# Side-chain replacements in a minibinder against ribosomal protein uS17

The target is small ribosomal subunit protein uS17.

Target sequence: MNKNEKMVRSLMGTVVSNKMNDTVVVRVERRVKHPKYGKFIKRSTKIHAHDKGNEGQIGDIVTIRECRPISKTKSWTLVKINERAEKVE

Starting binder sequence: SDREEFQQFTAAELRDTLAEYQYEFAAARREYERTRGSGWAYYYRKVMNDYAELIDMVKEVLPEAEAREQ

A model of the two together, with the target as the first chain:
């Protein structure tokens, strides 16, 4: 096993907003281990990512990656749409 | 709630939980310091805050469990 294998680190999450120009807001969930059997505590972080042309739609599962700061608050970019949202009521 | 669930733990379980969360907080802090000036620093700051909240909660509940078990 290559312990020095260093992929470009990325985050996967759900688009929760695409109202801003060329920007999506992605909710990245974390699971914090609950010490009781079979339980996790869910936490999340909203990250603004560059999305030229607003390709991401609310509900899409996307991969974002760190990039050169585009602005003070935007240092991530959308690199892949893993799953398209389905319409759910 | 998380607090109500921790109130079901023994004092020993709470001590183990506290140690685990303190370890995770320290690891997140190290990553935050290493990634300062990047988008990853923001992410790790949020991780630190999550564990700090849980640490505070466990610290509040632990004396209650110790009193019950004395």
């Amino acid at each position: 096993m290559n312990k020095n294998e260093k992929m470009v680190r990325s985050l996967m999450g759900t688009v929760v907003s695409n109202k801003m120009n060329d920007t999506v807001v992605v909710r990245v969930e974390r699971r914090v281990k609950h010490p009781k059997y079979g339980k996790f505590i869910k936490r999340s972080t909203k990250i603004h990512a560059h999305d030229k042309g607003n390709e991401g739609q609310i509900g899409d599962i996307v991969t974002i990656r760190e990039c050169r700061p585009i602005s003070k608050t935007k240092s991530w970019t959308l690199v892949k749409i893993n799953e398209r949202a389905e319409k759910v009521e | 709630s998380d607090r109500e669930e921790f109130q079901q733990f023994t004092a020993a379980e709470l001590r183990d939980t506290l140690a685990e969360y303190q370890y995770e907080f320290a690891a997140a802090r190290r990553e935050y310091e290493r990634t300062r000036g990047s988008g990853w620093a923001y992410y790790y700051r949020k991780v630190m805050n999550d564990y700090a909240e849980l640490i505070d909660m466990v610290k509040e509940v632990l004396p209650e469990a110790e009193a019950r078990e004395q």

All structures and binding effects described here are inferred by computation, not observed in experiments.

## Round 1: K46Y

The replacement K46Y, in helix 3, makes the starting design a poorer predicted binder. The lysine lies against target T45, whereas the tyrosine variant cannot be placed reliably on the target. A rigid aromatic ring may be too bulky here. The starting sequence remains the working design.

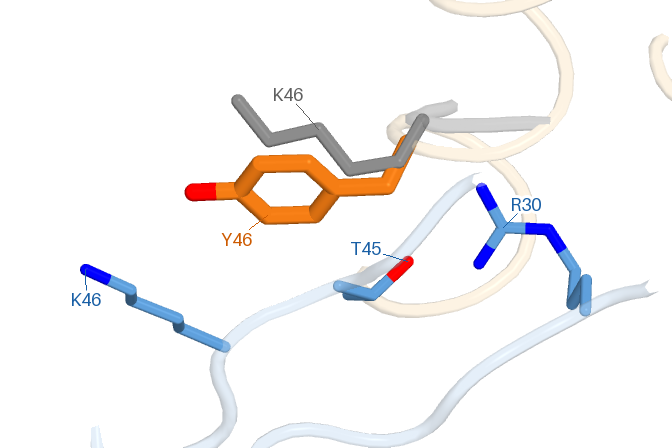
K46Y, with the old binder side chain in gray, the new one in orange, and target R30, T45 and K46 in blue. Only one of the repeated predictions is pictured each time, with dashes for its possible hydrogen bonds; the discussion ignores those that don't recur across predictions.

## Round 2: F6Q

With F6Q, in helix 1, computed binding goes down. The phenylalanine rests on target P35, and the variant has no dependable binding geometry. Aromatic faces pair well with proline rings, an interaction that a flexible, polar glutamine probably cannot reproduce. The binder keeps F6.

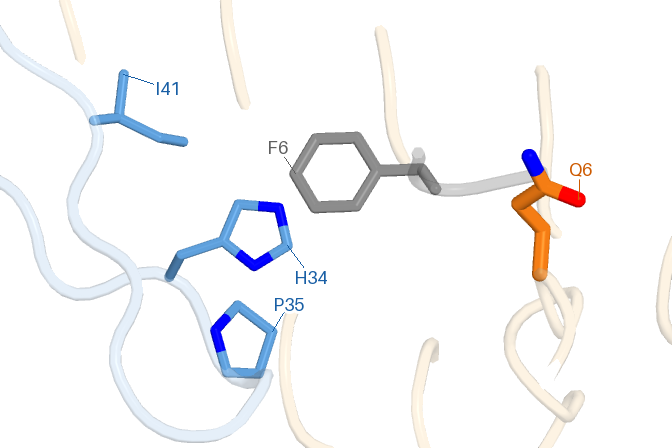
F6Q laid onto the earlier design's pose, with target H34, P35 and I41.

## Round 3: W40F

W40F, in helix 3, underperforms in silico and is set aside. The tryptophan touches target R9, S10, L11, E66 and W76, and also hydrogen-bonds to E66. With phenylalanine the binder's placement becomes uncertain. The smaller ring lacks the indole NH and presumably covers too little of this broad patch.

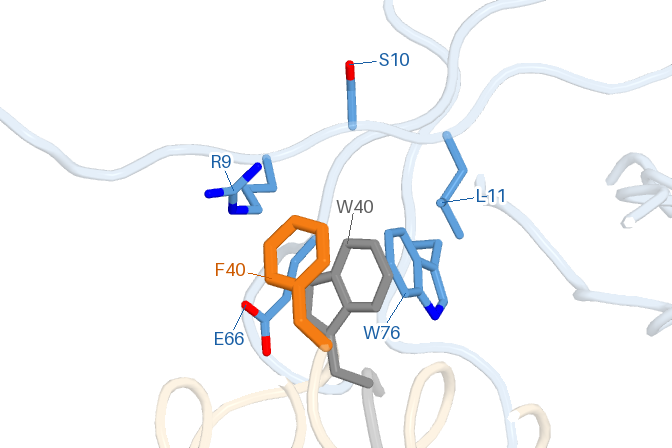
W40F among target R9, S10, L11, E66 and W76.

## Round 4: E13D

A binder carrying E13D, in helix 2, is more likely to bind, by the model. Neither acid makes a lasting contact with the target. Elsewhere, target I41 gains a contact with binder F6 and loses one with binder L54, an exchange that does not clearly explain the gain. E13D enters the working design.

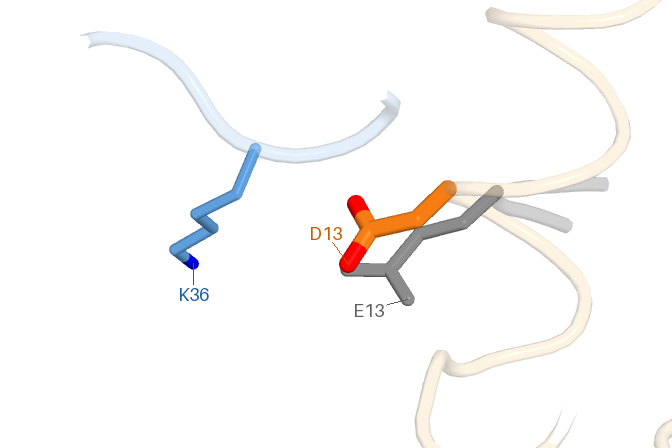
E13D shown with target K36.

## Round 5: K46A/V47E

Computed binding falls steeply with K46A/V47E, both in helix 3, and the pair is dropped. Binder K46 and V47 lie against target T45 and R30, respectively; the variant yields no trustworthy complex. Alanine offers less packing surface, and glutamate, despite its complementary charge, may be a poor substitute for valine's nonpolar contact with arginine. The two effects cannot be separated.

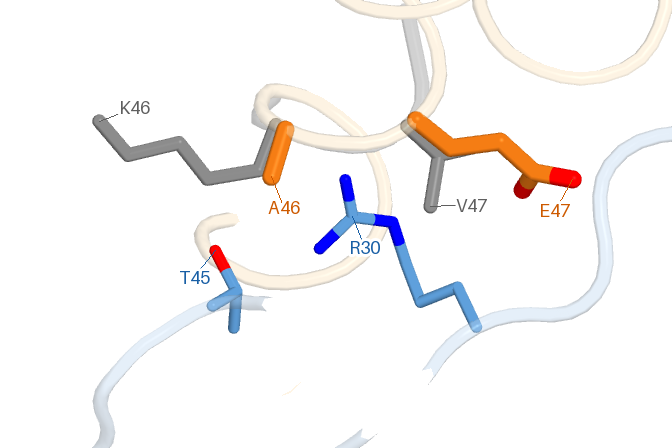
K46A/V47E with target R30 and T45.

## Round 6: K46T

K46T gives a better predicted binder and is carried forward. Threonine preserves the lysine's packing against target T45 and adds a hydrogen bond to it. A short side chain bearing a hydroxyl seems well matched to the space between helix 3 and this target strand.

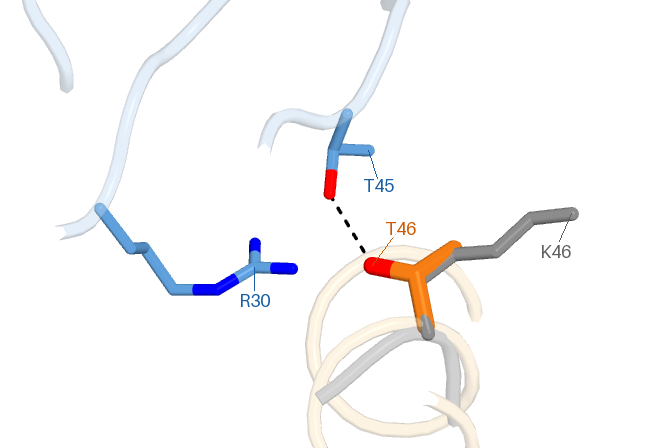
K46T with target R30 and T45.

## Round 7: Y21Q/L54M

The pair Y21Q/L54M leaves the binder much less likely to bind, by the model. In helix 2, Y21 leans on target V32 and hydrogen-bonds to the backbone of target K33. In helix 3, L54 only grazes target V32, I41 and R43. The variant has no well-defined placement. Losing the tyrosine is the more plausible cause, though neither replacement is tested alone, and neither is kept.

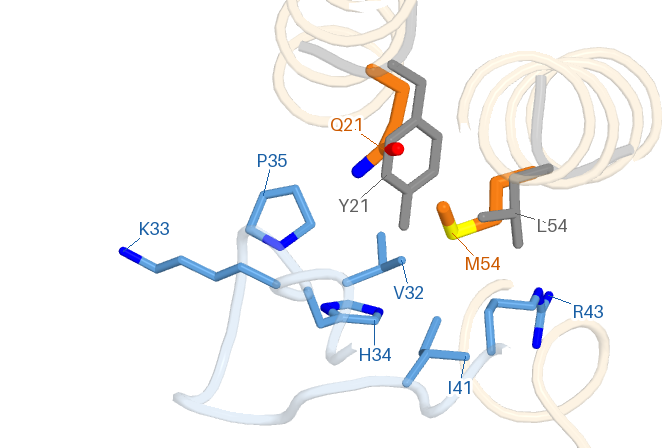
Y21Q/L54M with target V32, K33, H34, P35, I41 and R43.

## Round 8: D2E/Y51M

D2E/Y51M outperforms the working design in silico. In helix 1, the longer glutamate retains the salt bridge to target R43 and also reaches target I41. In helix 3, methionine takes over the tyrosine's contact with target V32, a suitable partner for a flexible nonpolar chain. Binder E53 also gains a salt bridge to target R43. Either replacement could be responsible, and both are adopted.

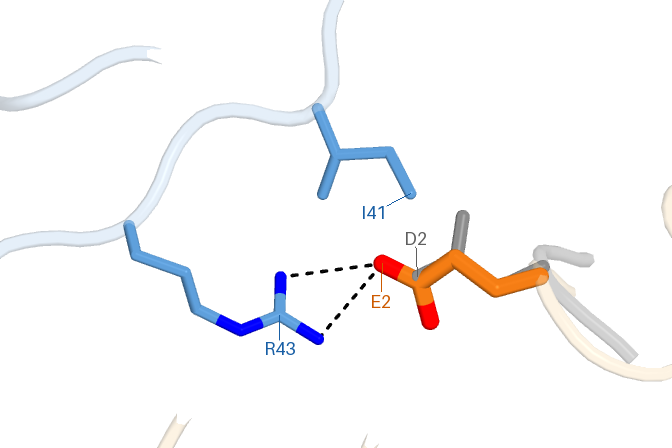
D2E with target I41 and R43.

## Round 9: E31A/G39I

E31A/G39I produces a far poorer predicted binder and is discarded. Binder E31, in helix 2, makes only glancing contact with target R9, while the backbone of G39, in helix 3, hydrogen-bonds to target E66. No reliable arrangement emerges for the variant. A branched side chain could block the close approach that glycine allows, although the alanine may also contribute.

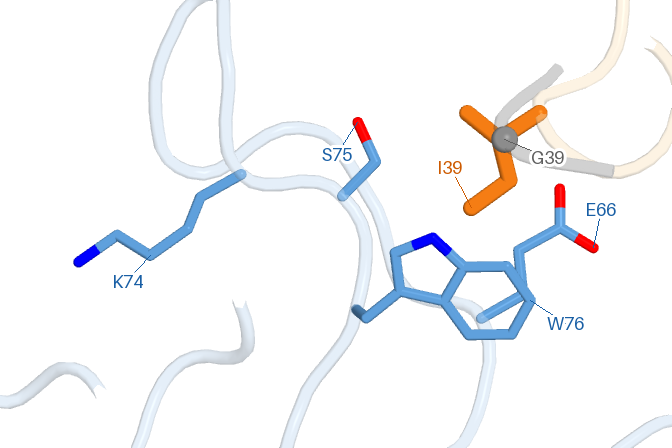
G39I with target E66, K74, S75 and W76.

## Round 10: F9I/E53M

After F9I/E53M, computed binding goes down sharply. F9, in a binder loop, covers target H34, P35 and K36, whereas isoleucine merely brushes P35, K36 and G38. In helix 3, methionine still touches target R43 but cannot form the glutamate's salt bridge.

The binder also shifts on the target. Its E2 loses target I41 and R43, and its E5 loses a hydrogen bond to target H34. New contacts, including salt bridges from binder E31 and D50 to target R9 and R43, apparently do not compensate. The working design is unchanged.

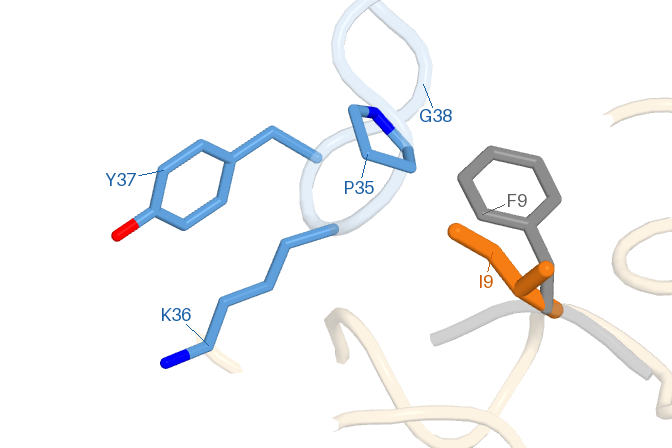
F9I, with the old binder laid onto the new pose, beside target P35, K36, Y37 and G38.

## Round 11: S38Q

S38Q, in the loop before helix 3, underperforms by a wide margin in silico. Serine is in marginal contact with target E66, and glutamine finds no stable partner. So small a change in contacts does not explain so large a loss, though the loop may need a compact residue. The serine stays.

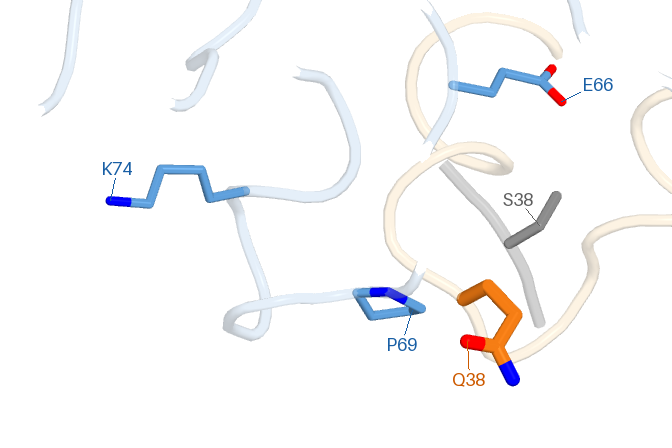
S38Q with target E66, P69 and K74.

## Round 12: T46S

Computed binding is essentially unchanged by T46S. Serine keeps both the hydrogen bond and the packing with target T45, and binder Y42 gains a hydrogen bond to the backbone of target K46. The tie suggests that small size and a hydroxyl matter more than threonine's methyl group. The working design retains T46.

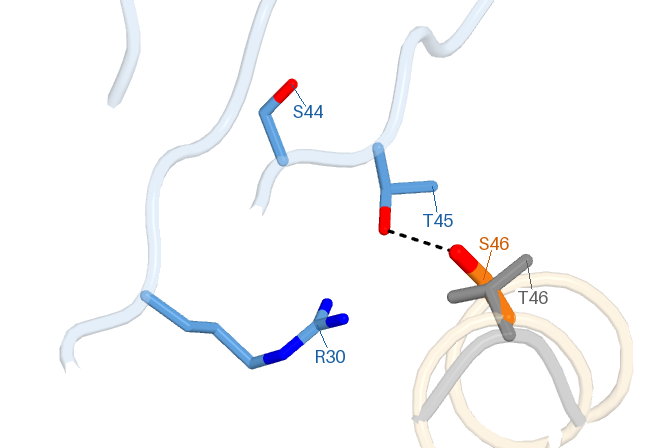
T46S with target R30, S44 and T45.

## Round 13: Y21R/E53K

By the model, Y21R/E53K is far less likely to bind. Arginine reproduces the tyrosine's contacts with target V32 and the K33 backbone, but lysine gives up the salt bridge to target R43. Binder E2 also leaves target I41, and a hydrogen bond to target E66 now comes from binder W40 instead of G39. Added positive charge may be unfavorable against this basic surface. Since both replacements add it, neither can be singled out, and both are dropped.

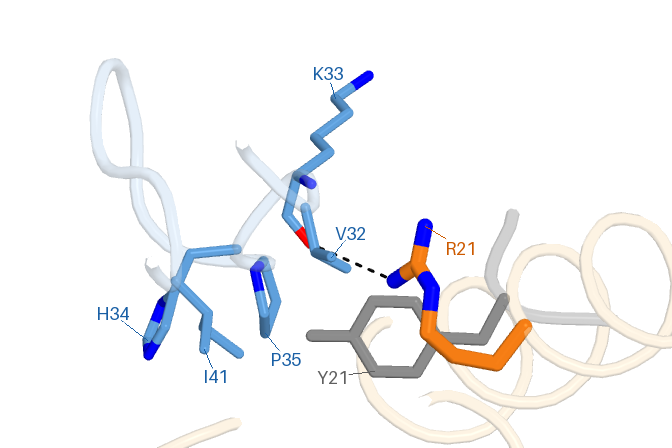
Y21R with target V32, K33, H34, P35 and I41.

## Round 14: F6Y/D16W

With F6Y/D16W, computed binding goes up, and both replacements join the working design. The ring at binder position 6 stays on target P35 and exchanges I41 for H34. In helix 2, an aspartate with no regular partner gives way to a tryptophan lying against target K33, whose long side chain suits an indole face.

Elsewhere, binder E5 gains packing with target H34, binder L54 moves from target V32 to I41, binder E2 leaves I41, and binder E53 loses its salt bridge to target R43. Fuller aromatic coverage of target K33 to P35 may explain the gain, but the credit cannot be divided.

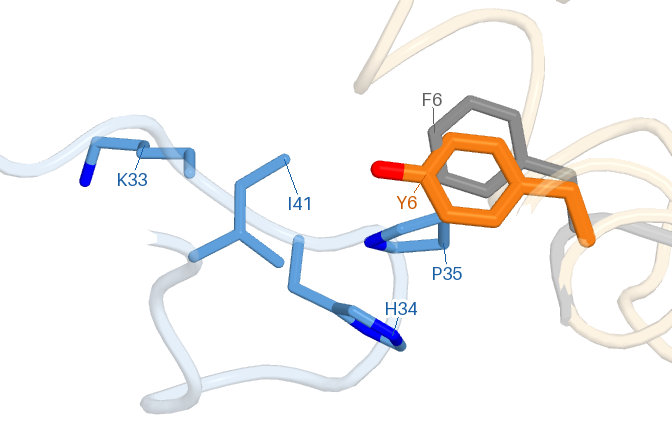
F6Y with target K33, H34, P35 and I41.

## Round 15: W40I

W40I makes a much poorer predicted binder and is not retained. Isoleucine contacts target E66, S75 and W76 but leaves R9, S10 and L11. Binder S38 and G39 lose their hydrogen bonds to target E66; G39 turns to target S75, while binder R34 engages target M7 and E66. Together with W40F, this suggests that spanning the patch takes the breadth of an indole.

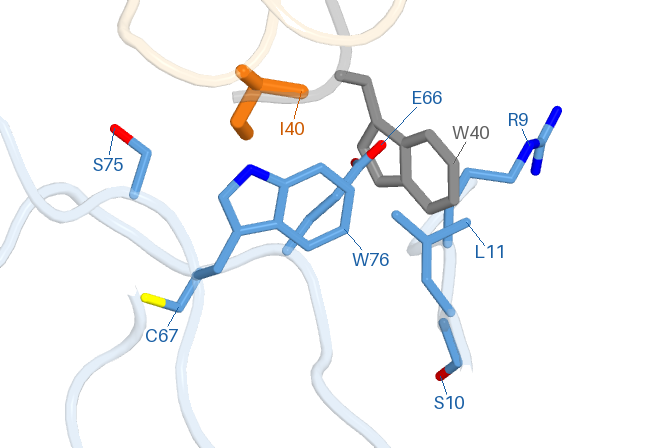
W40I among target R9, S10, L11, E66, S75 and W76.

## Round 16: E31D/T46A

In silico, E31D/T46A underperforms the working design, which stays as it is. Shortening binder E31 removes its faint contact with target R9. Alanine still touches target T45, and its backbone hydrogen-bonds to target R30, but the hydrogen bond to T45 is gone, as is the packing of binder Y43 on that residue. The missing hydroxyl is a reasonable explanation, although E31D may share the cost.

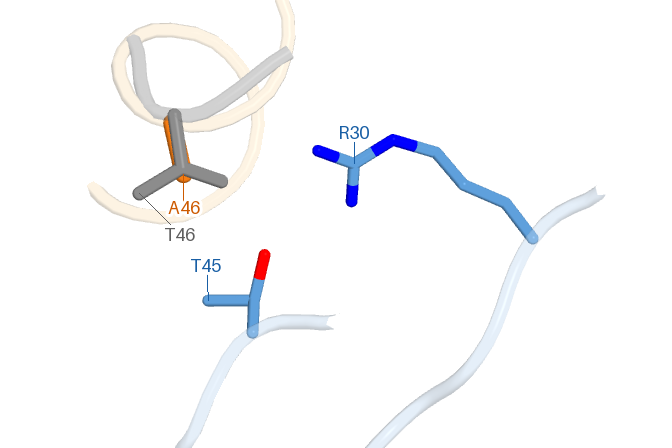
T46A with target R30 and T45.

## Round 17: Y6D

Y6D sends computed binding far down, so the tyrosine remains. Its ring sits against target H34 and P35, and with aspartate the complex can no longer be predicted with confidence. As with F6Q, the likely lesson is that a nonaromatic, polar side chain cannot supply the flat surface that suits the proline.

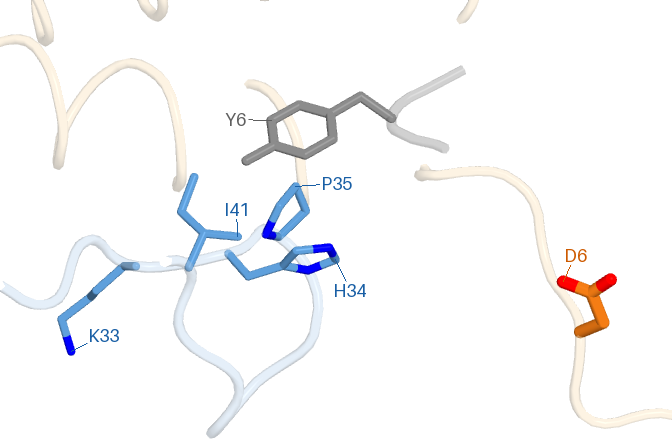
Y6D laid onto the earlier design's pose, with target K33, H34, P35 and I41.

## Round 18: W16D/T46E

The W16D/T46E variant is less likely to bind, by the model. The restored aspartate only skims target K33, despite their opposite charges. Glutamate touches target T45 without hydrogen-bonding to it, and binder Y43 again loses that residue. New contacts from binder L14 to target P35, and from binder D50 and L54 to target R43, seem insufficient to offset this. Either replacement may be costly, and neither is carried forward.

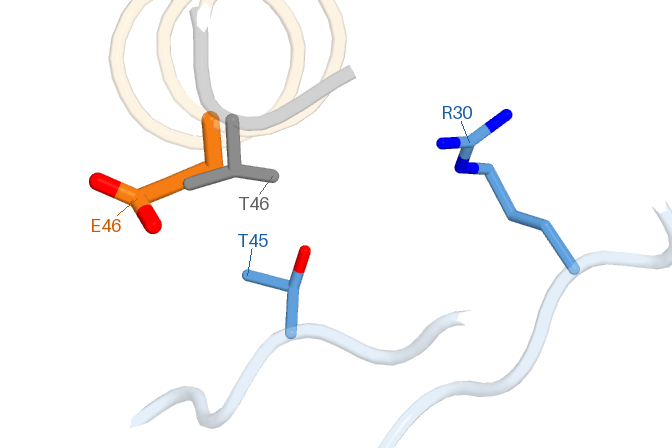
T46E with target R30 and T45.

## Round 19: F9I

On its own, F9I yields a far poorer predicted binder and is rejected. Phenylalanine lies across target H34, P35 and K36, while the isoleucine variant settles into no convincing position. This supports a role for F9I in the loss in round 10, and suggests that the target loop favors a flat ring over a branched aliphatic chain.

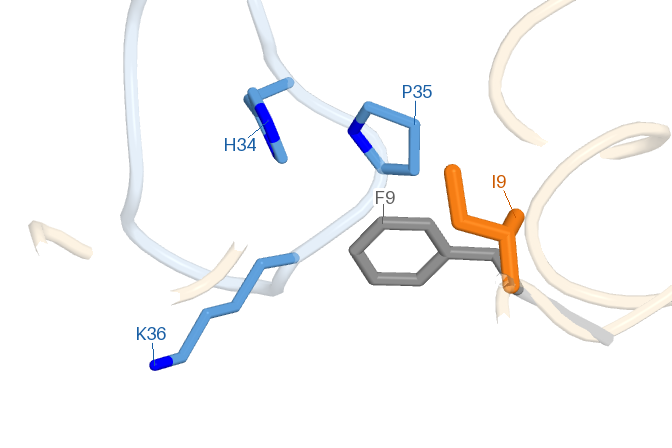
F9I laid onto the earlier design's pose, with target H34, P35 and K36.

## The final design

The best design overall is the one from round 14, which carries D2E/F6Y/E13D/D16W/K46T/Y51M. It is a far better predicted binder than the start, and its interface is modelled with confidence.

Final binder sequence: SEREEYQQFTAADLRWTLAEYQYEFAAARREYERTRGSGWAYYYRTVMNDMAELIDMVKEVLPEAEAREQ

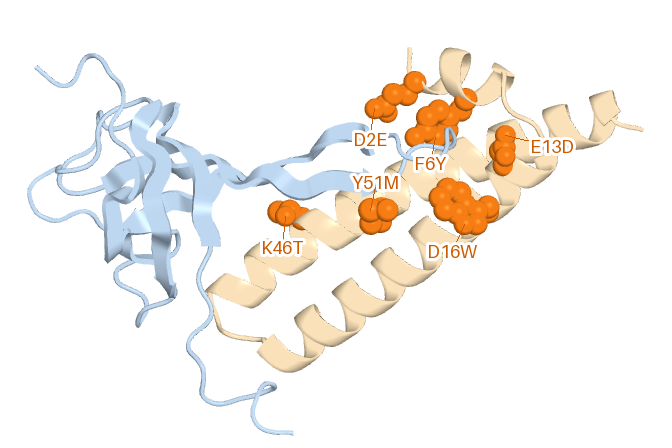
The whole final complex, with the target in pale blue, the binder in pale orange, and side chains that differ from the start as orange spheres.

## What uS17 wants from a binder

The predictions favor aromatic coverage of two target patches. Along target V32 to K36, they favor phenylalanine or tyrosine at binder position 6 and phenylalanine at 9. Binder W16 and Y21 extend this coverage, although their evidence comes only from paired replacements. At the patch formed by target R9, S10, L11, E66 and W76, binder position 40 does better with tryptophan than with phenylalanine or isoleucine. Beside it, the small binder residues S38 and G39 hydrogen-bond to target E66.

Opposite target T45, the model prefers a short hydroxyl side chain, threonine or serine, at binder position 46. Further along helix 3, nonpolar V47, M51 and L54 meet target R30, V32 and I41, respectively. Binder acids E2, E5 and D50 pair with target R43, K39 and R30, though none of these nonpolar or ionic contacts is tested in isolation. Aspartate is favored over glutamate at binder position 13, for no evident structural reason.

The predictions argue against removing the rings at binder positions 6 and 9, shrinking W40, placing glutamine at 38 or putting tyrosine at 46. More tentatively, the paired replacements argue against bulk at 39, an acid at 47, and added positive charge facing this basic target.